The target is subunit IIA of a bacterial PTS lactose/cellobiose transporter: MFADEELVMELLVNAGQARSDAMEAIRCAGQKDWQGATQLMASSESACLQAHKIQTALISQDEGCGKIKVNLILIHAQDHLMNAILCQDLAREIISLRKELHA

The starting binder was a 123-residue nanobody: QVQLQESGGGLVQAGSSLRLACAATGSTSSINIMGWYRQAPGKQRGMVAIIDDDGKTYYADSVKGRFTISRDNAKNTVYLQMNSLKPEDTATYYCHAVTLERRPGGYPPSHYWGQGTQVTVSS

Predicted structure:
Amino acid sequence: MFADEELVMELLVNAGQARSDAMEAIRCAGQKDWQGATQLMASSESACLQAHKIQTALISQDEGCGKIKVNLILIHAQDHLMNAILCQDLAREIISLRKELHA
Amino acid sequence: QVQLQESGGGLVQAGSSLRLACAATGSTSSINIMGWYRQAPGKQRGMVAIIDDDGKTYYADSVKGRFTISRDNAKNTVYLQMNSLKPEDTATYYCHAVTLERRPGGYPPSHYWGQGTQVTVSS
Repeated sequence: MFADEELVMELLVNAGQARSDAMEAIRCAGQKDWQGATQLMASSESACLQAHKIQTALISQDEGCGKIKVNLILIHAQDHLMNAILCQDLAREIISLRKELHA
Repeated sequence: QVQLQESGGGLVQAGSSLRLACAATGSTSSINIMGWYRQAPGKQRGMVAIIDDDGKTYYADSVKGRFTISRDNAKNTVYLQMNSLKPEDTATYYCHAVTLERRPGGYPPSHYWGQGTQVTVSS
């Protein structure tokens, strides 16, 4: 069976939002806008959690036995989610470093 | 830790209805997804229905239109309304919960299972 195209696009959109918000949080920290950085990281986490709920639902429907047919757009959505996660992890470290530099 | 307790199984005739309930206790604030799986003798366990904490639902094709999953987040309880039951619905039904907690590298899921409740549908 095929993954719902709308669901895969929702995964991709949330992954993109998570990455974008984490990058903007870094920019806010560079301007000493600590409240803005905190709010953007919280927004990034919310989008990332939504993407993971979708991924978990797809894995549940696949049942570990390939019931979900994989296509390139699904793989692309996974790539964006993994990039967003890495970006979040690095953004937290960069924001922490900038706080220490401006303390 | 999350503990799950199913109830509502039984023996019914084809065409009948049953309502399963699953109550979650323990560290329930971290539960993001709950659902029902079933396993018939000699078969692998398969997904029946799942629901997330926003109320979004997913169903196996074999139960669409007949089964309805719902969730009471205040009581951490999930329900499966099973209508128009068929003999092929005969199985042990397991409640399942997934917690998603942020770790470096993502949201690794933690899975919790109930003991199961038997549903038997006779001709």

The site was mostly helical, centred on the target's stretch from Glu45 to Glu63 and flanked by Leu7 and Glu10 in one direction and Gln88, Asp89 and Arg92 in the other. All structures and binding outcomes here came from computer prediction, with no lab measurements. Residues are numbered sequentially along each chain, and each design was compared with its parent, the best one so far.

## Design 1: Y58L/R102N

Following Y58L/R102N, the complex was predicted to be less stable. In the parent, CDR2's Tyr58 lay against target Leu7, Ala57 and Gln61. CDR3's Arg102 formed salt bridges with target Glu45 and Asp89 and hydrogen-bonded to Gln88. The variant could not be placed reliably, and either swap could have been responsible.

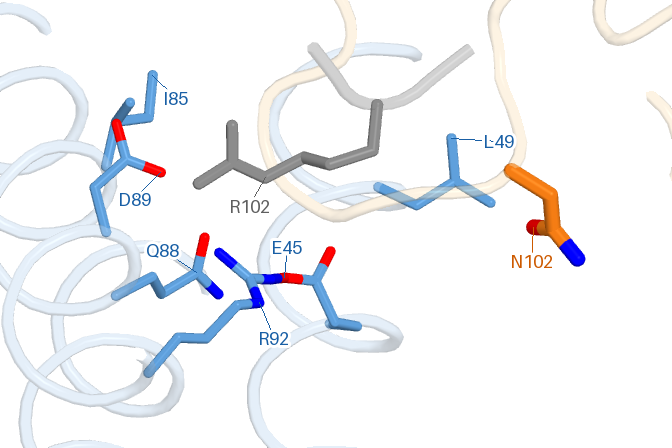
R102N, overlaid on the parent's pose near target Glu45, Gln88 and Asp89, with the old side chain gray, the new one orange and target residues blue. The close-ups each come from a single predicted structure, whose polar contacts are dashed; a bond that most other predictions lack is treated as absent in the text.

## Design 2: I33Y/D54S/R102P

For binding, I33Y/D54S/R102P was predicted to be harmful. It enlarged CDR1's Ile33, which touched target Thr56, and removed both Arg102's charge and the acid that paired CDR2's Asp54 with target Lys53. No dependable pose emerged, and the three effects could not be separated.

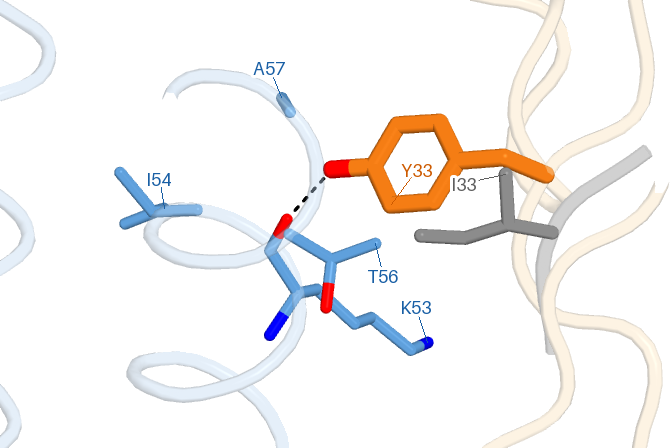
I33Y beside target Lys53, Thr56 and Ala57.

## Design 3: R102P

The computed outcome of R102P alone was a loss, with the binding position left uncertain. Proline cannot replace arginine's salt bridges, and it also restricts the backbone, so both chemistry and loop shape may have suffered.

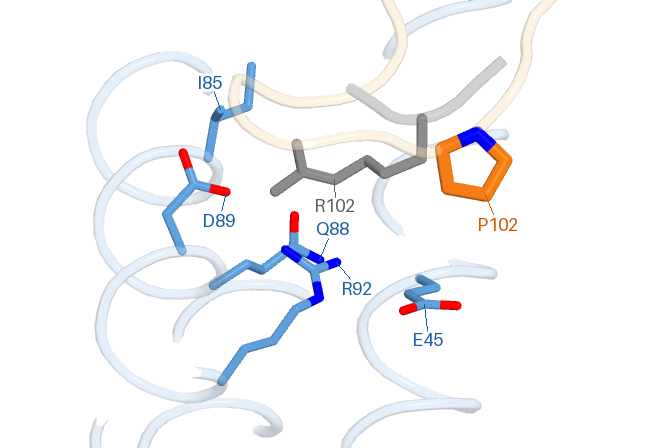
R102P near target Glu45, Gln88 and Asp89.

## Design 4: D53V

With D53V, the modelled complex seemed more loosely bound and had no well-defined pose. CDR2's Asp53, like its neighbour Asp54, had formed a salt bridge with target Lys53. Valine offers that lysine no charge, suggesting that one acid could not cover for the other.

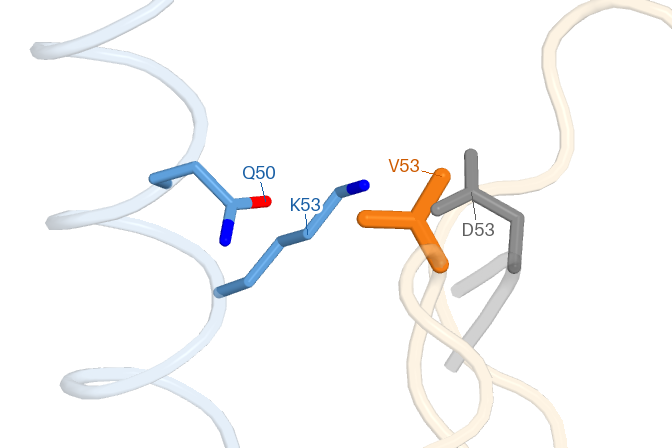
D53V, overlaid on the parent's pose near target Gln50 and Lys53.

## Design 5: V98H/R102K

Carrying V98H/R102K, the binder was expected to attach less firmly, and its placement was unclear. Histidine put a polar ring where CDR3's Val98 had met target Thr56. Lysine kept the charge at 102 but lacks arginine's broad hydrogen-bonding tip. Neither swap was tested alone.

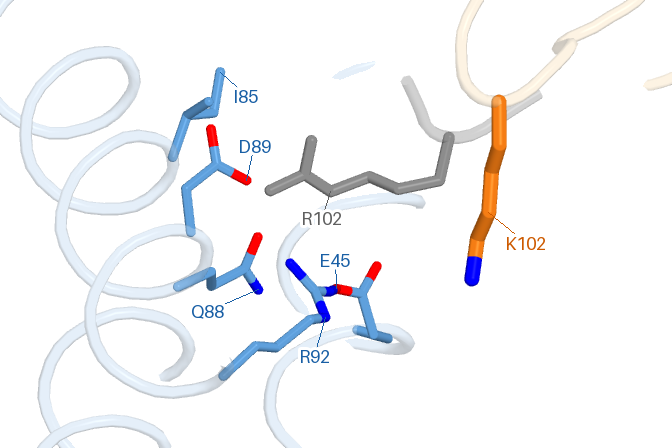
R102K, overlaid on the parent's pose near target Glu45, Gln88 and Asp89.

## Design 6: R102T

Following R102T, predicted stability fell, again without a trustworthy pose. Threonine is short and neutral, and probably could not reach arginine's partners. Every replacement at 102 had accompanied a loss, so the starting nanobody remained the parent.

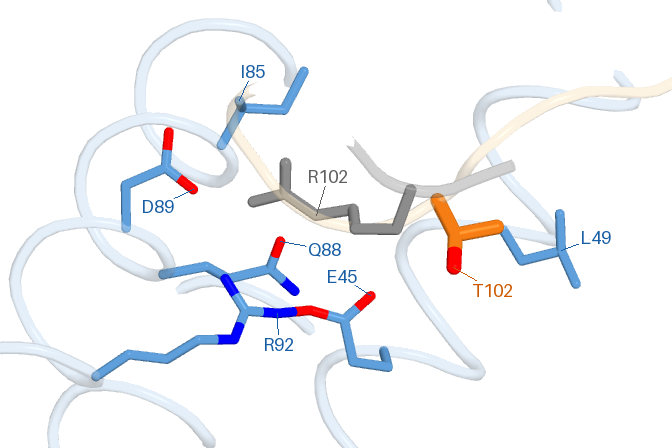
R102T, overlaid on the parent's pose near target Glu45, Gln88 and Asp89.

## Design 7: K56R

K56R was highly beneficial for predicted binding. CDR2's Lys56 had formed a salt bridge with target Glu10. Arginine kept it and also rested against target Leu7. Its longer reach and flat, charged tip may suit an acid beside a hydrophobic residue. This design became the parent.

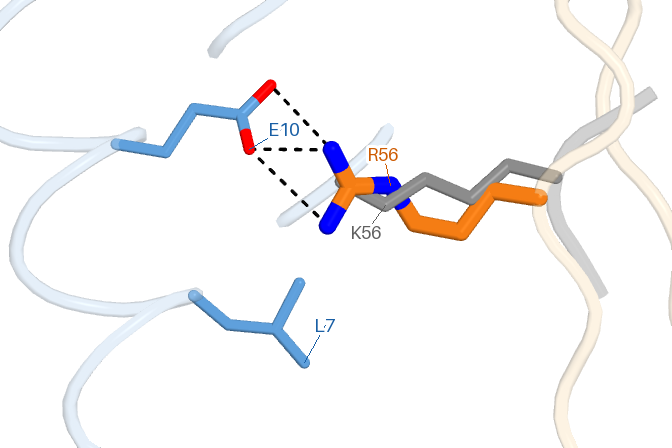
K56R beside target Leu7 and Glu10.

## Design 8: Y107G

The outcome of Y107G was a large predicted loss. CDR3's Tyr107 had nestled against target Cys48, Leu49 and His52 while hydrogen-bonding to Glu45's side chain and backbone. Glycine removes the whole side chain and loosens the loop, which may explain why no convincing pose remained.

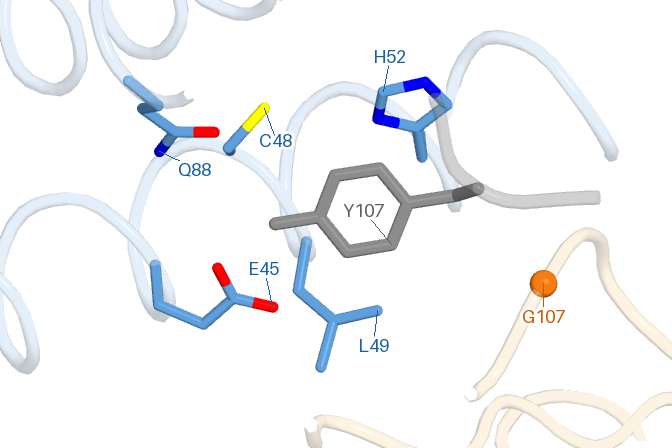
Y107G, overlaid on the parent's pose near target Cys48, Leu49 and His52.

## Design 9: N32D

With N32D, the computed complex seemed much more loosely bound, its geometry unresolved. CDR1's Asn32 had touched target Lys53, so an acid might have looked suitable. The contacts did not explain the loss, though more negative charge near the binder's Asp53 and Asp54 may have been unfavourable.

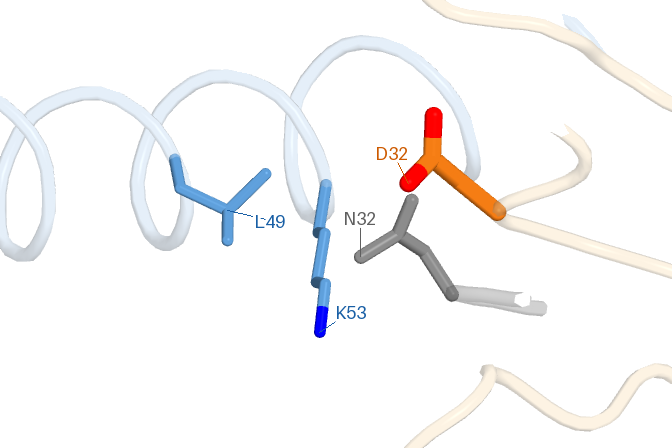
N32D near target Leu49 and Lys53.

## Design 10: Y107T

Carrying Y107T, the nanobody was predicted to attach far less firmly and could not be positioned with confidence. Threonine keeps a hydroxyl, but is probably too short to reach target Glu45 or cover Cys48, Leu49 and His52.

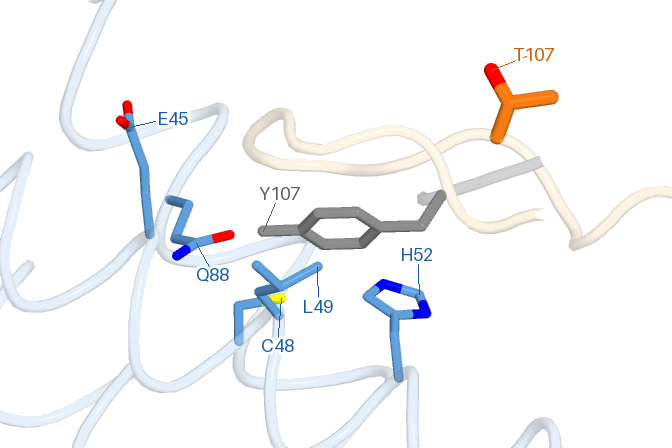
Y107T near target Glu45, Cys48, Leu49 and His52.

## Design 11: D54Y

Following D54Y, the modelled complex was much less stable, with no reliable pose. In this parent, Asp54 hydrogen-bonded to target Gln50 as well as pairing with Lys53. A bulky, neutral ring was presumably a poor substitute for that compact acid.

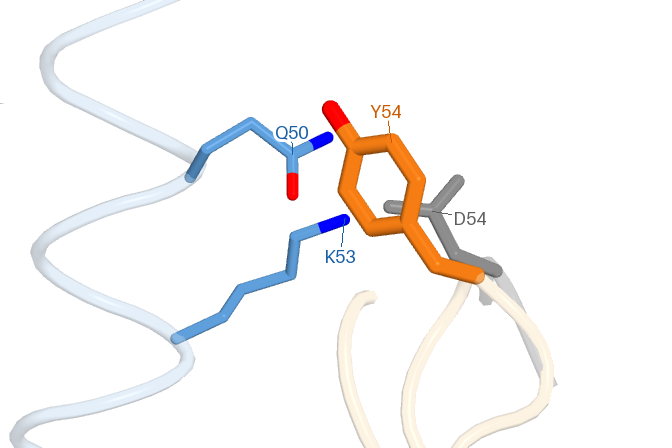
D54Y, overlaid on the parent's pose near target Gln50 and Lys53.

## Design 12: D54S/Y107R

D54S/Y107R was very harmful to predicted binding and left the pose in doubt. Serine gave up the charge facing target Lys53, while arginine replaced the ring against Cys48, Leu49 and His52. Both positions had proved sensitive alone, so blame could not be assigned.

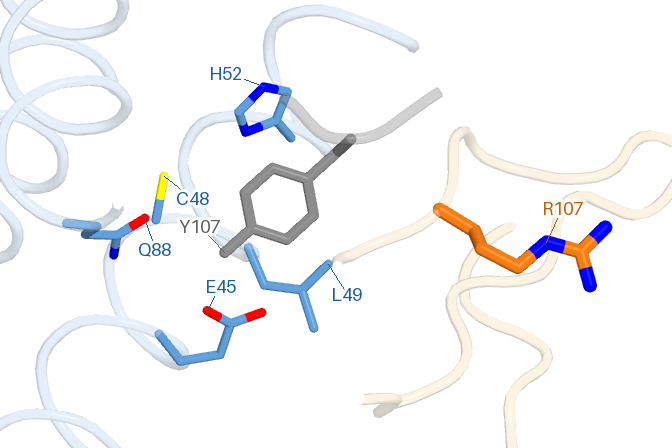
Y107R, overlaid on the parent's pose near target Cys48, Leu49 and His52.

## Design 13: Y107W

The predicted outcome of Y107W was a large loss, again with uncertain placement. Aromatic character was apparently not enough. Tryptophan's double ring may have been too wide for the space beside target Leu49 and His52.

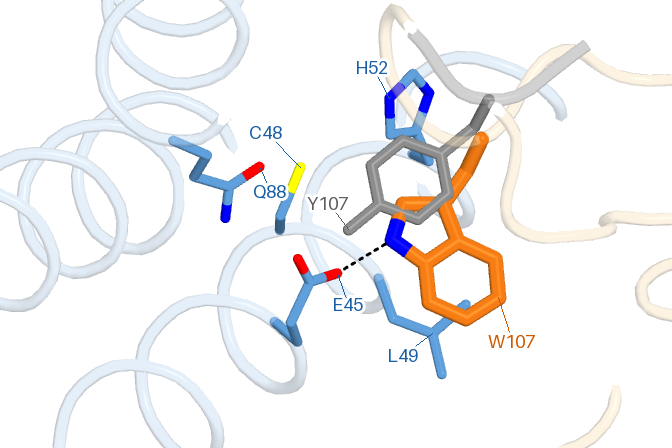
Y107W near target Cys48, Leu49 and His52.

## Design 14: I33F/Y107F/P109E

With I33F/Y107F/P109E, the modelled complex seemed more tightly bound. Phe33 kept isoleucine's contact with target Thr56 and extended to Lys53 and Ala57. Phe107 gave up the hydrogen bonds to target Glu45 but stayed against Cys48, Leu49 and His52, suggesting that the ring mattered more than the hydroxyl. In CDR3, Glu109 hydrogen-bonded to target Thr56, where proline had made no lasting contact.

The binder's Asp52 also gained a contact with target Lys53, while Asn32 lost its own. No single swap could claim the gain, and all three were carried forward.

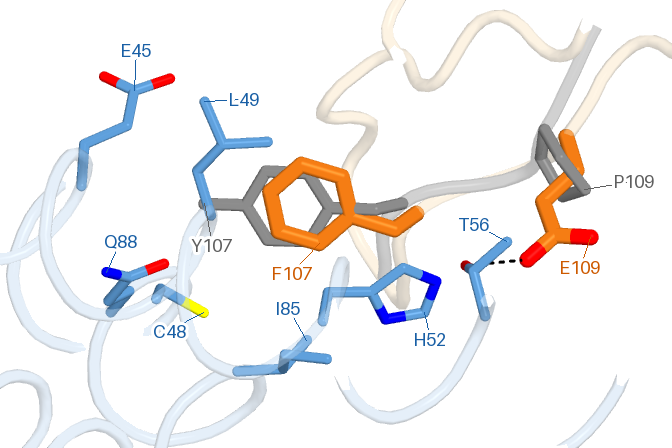
Y107F and P109E with target Glu45, Cys48, Leu49, His52 and Thr56.

## Design 15: P104I

Carrying P104I, the binder was expected to attach about as firmly as before. CDR3's Pro104 had only grazed target Asp89, and isoleucine made fuller contact. A hydrocarbon side chain probably gains little against a charged carboxylate. The parent stayed unchanged.

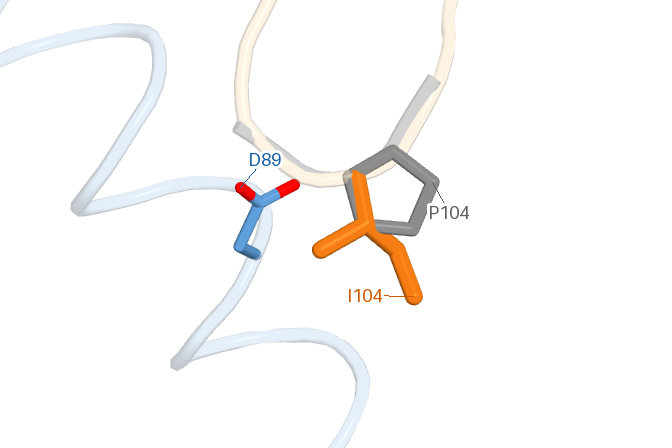
P104I beside target Asp89.

## Design 16: V98I/R103V

Following V98I/R103V, the complex was predicted to be more stable. Val98 no longer touched the target consistently in this parent, and the longer isoleucine reached Thr56. Residue 103, also in CDR3, only brushed target Asp89 as either arginine or valine. Meanwhile, Phe107 gained contact with target Ile85, and Glu109 settled against Thr56. Closer packing was a plausible cause, though neither swap was isolated. Both entered the parent.

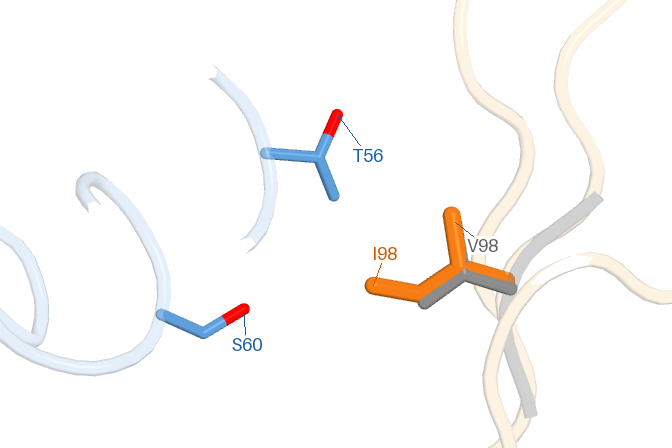
V98I near target Thr56 and Ser60.

## Design 17: P104Y/G105P/G106R

For predicted binding, P104Y/G105P/G106R was very harmful. Tyr104 gained contacts, lying against target Asp89 and Arg92 and hydrogen-bonding to Glu93 and Asp89's backbone. But Pro105, which has no backbone NH, lost glycine's hydrogen bond to Asp89. Arg106 found no steady partner where glycine had skimmed target Ile85 and Asp89.

Elsewhere, Arg102 lost the packing and backbone hydrogen bond it had with target Ile85 in the parent, and Tyr58 lost touch with target Leu7. Replacing two glycines may have reshaped the loop at a cost the new contacts could not repay.

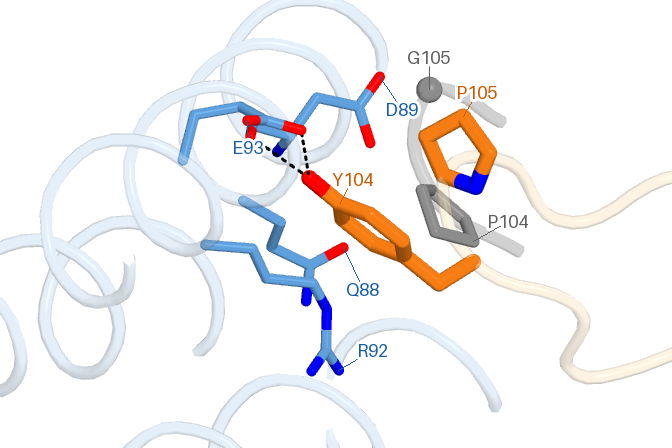
P104Y and G105P near target Asp89, Arg92 and Glu93, with the parent overlaid on the new pose.

## Design 18: D54P/G105V

The computed outcome of D54P/G105V was a large loss, with no credible pose. Proline removed the acid that met target Gln50 and Lys53. Valine may have distorted the backbone through which Gly105 bonded to target Asp89. Either could have been enough.

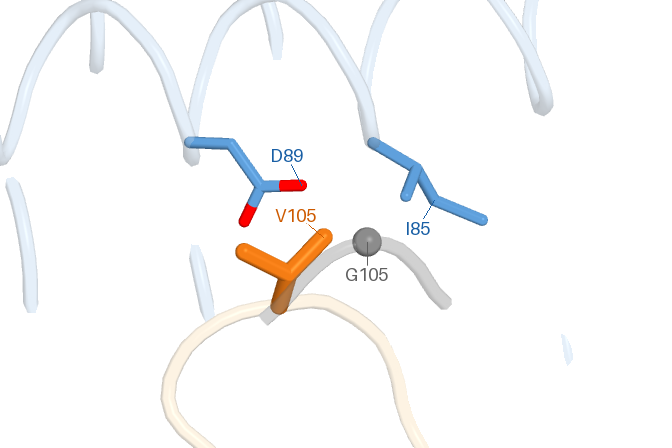
G105V, overlaid on the parent's pose near target Ile85 and Asp89.

## What the target wants

Design 16 was the best overall, carrying I33F/K56R/V98I/R103V/Y107F/P109E. Its modelled interface was well defined, and its predicted binding was far better than the starting nanobody's.

Final sequence: QVQLQESGGGLVQAGSSLRLACAATGSTSSINFMGWYRQAPGKQRGMVAIIDDDGRTYYADSVKGRFTISRDNAKNTVYLQMNSLKPEDTATYYCHAITLERVPGGFPESHYWGQGTQVTVSS

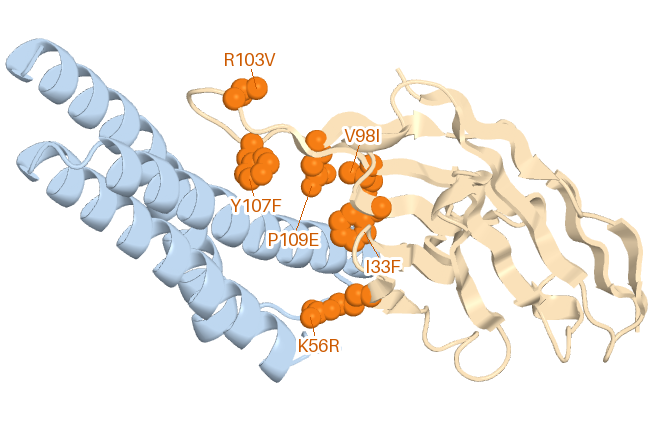
The final complex, with the target pale blue, the binder pale orange and the side chains that differ from the start as orange spheres.

The predictions favoured charge pairing in CDR2, with aspartates at 52, 53 and 54 around target Lys53 and arginine at 56 facing target Glu10. K56R was the only swap to help on its own, although its Leu7 contact was absent from the final model. In CDR3, they favoured keeping Arg102, which ended up engaging target Ile85, Gln88 and Asp89 despite the nearby positive charge of Arg92, and Gly105 for its backbone bond to Asp89.

Along the central helix, they favoured close packing: a six-membered aromatic ring at 107 against target Cys48, Leu49 and His52, and, as parts of successful combinations, Phe33, Ile98 and Glu109 around target Thr56. The binder's Tyr58, Leu100 and framework Met47 completed the surface, though none was varied alone.

The predictions argued against neutralising Asp53 or Asp54, adding an acid at 32, replacing Arg102, or putting a small residue or tryptophan at 107. Both designs that replaced Gly105 also fared poorly, albeit alongside other swaps.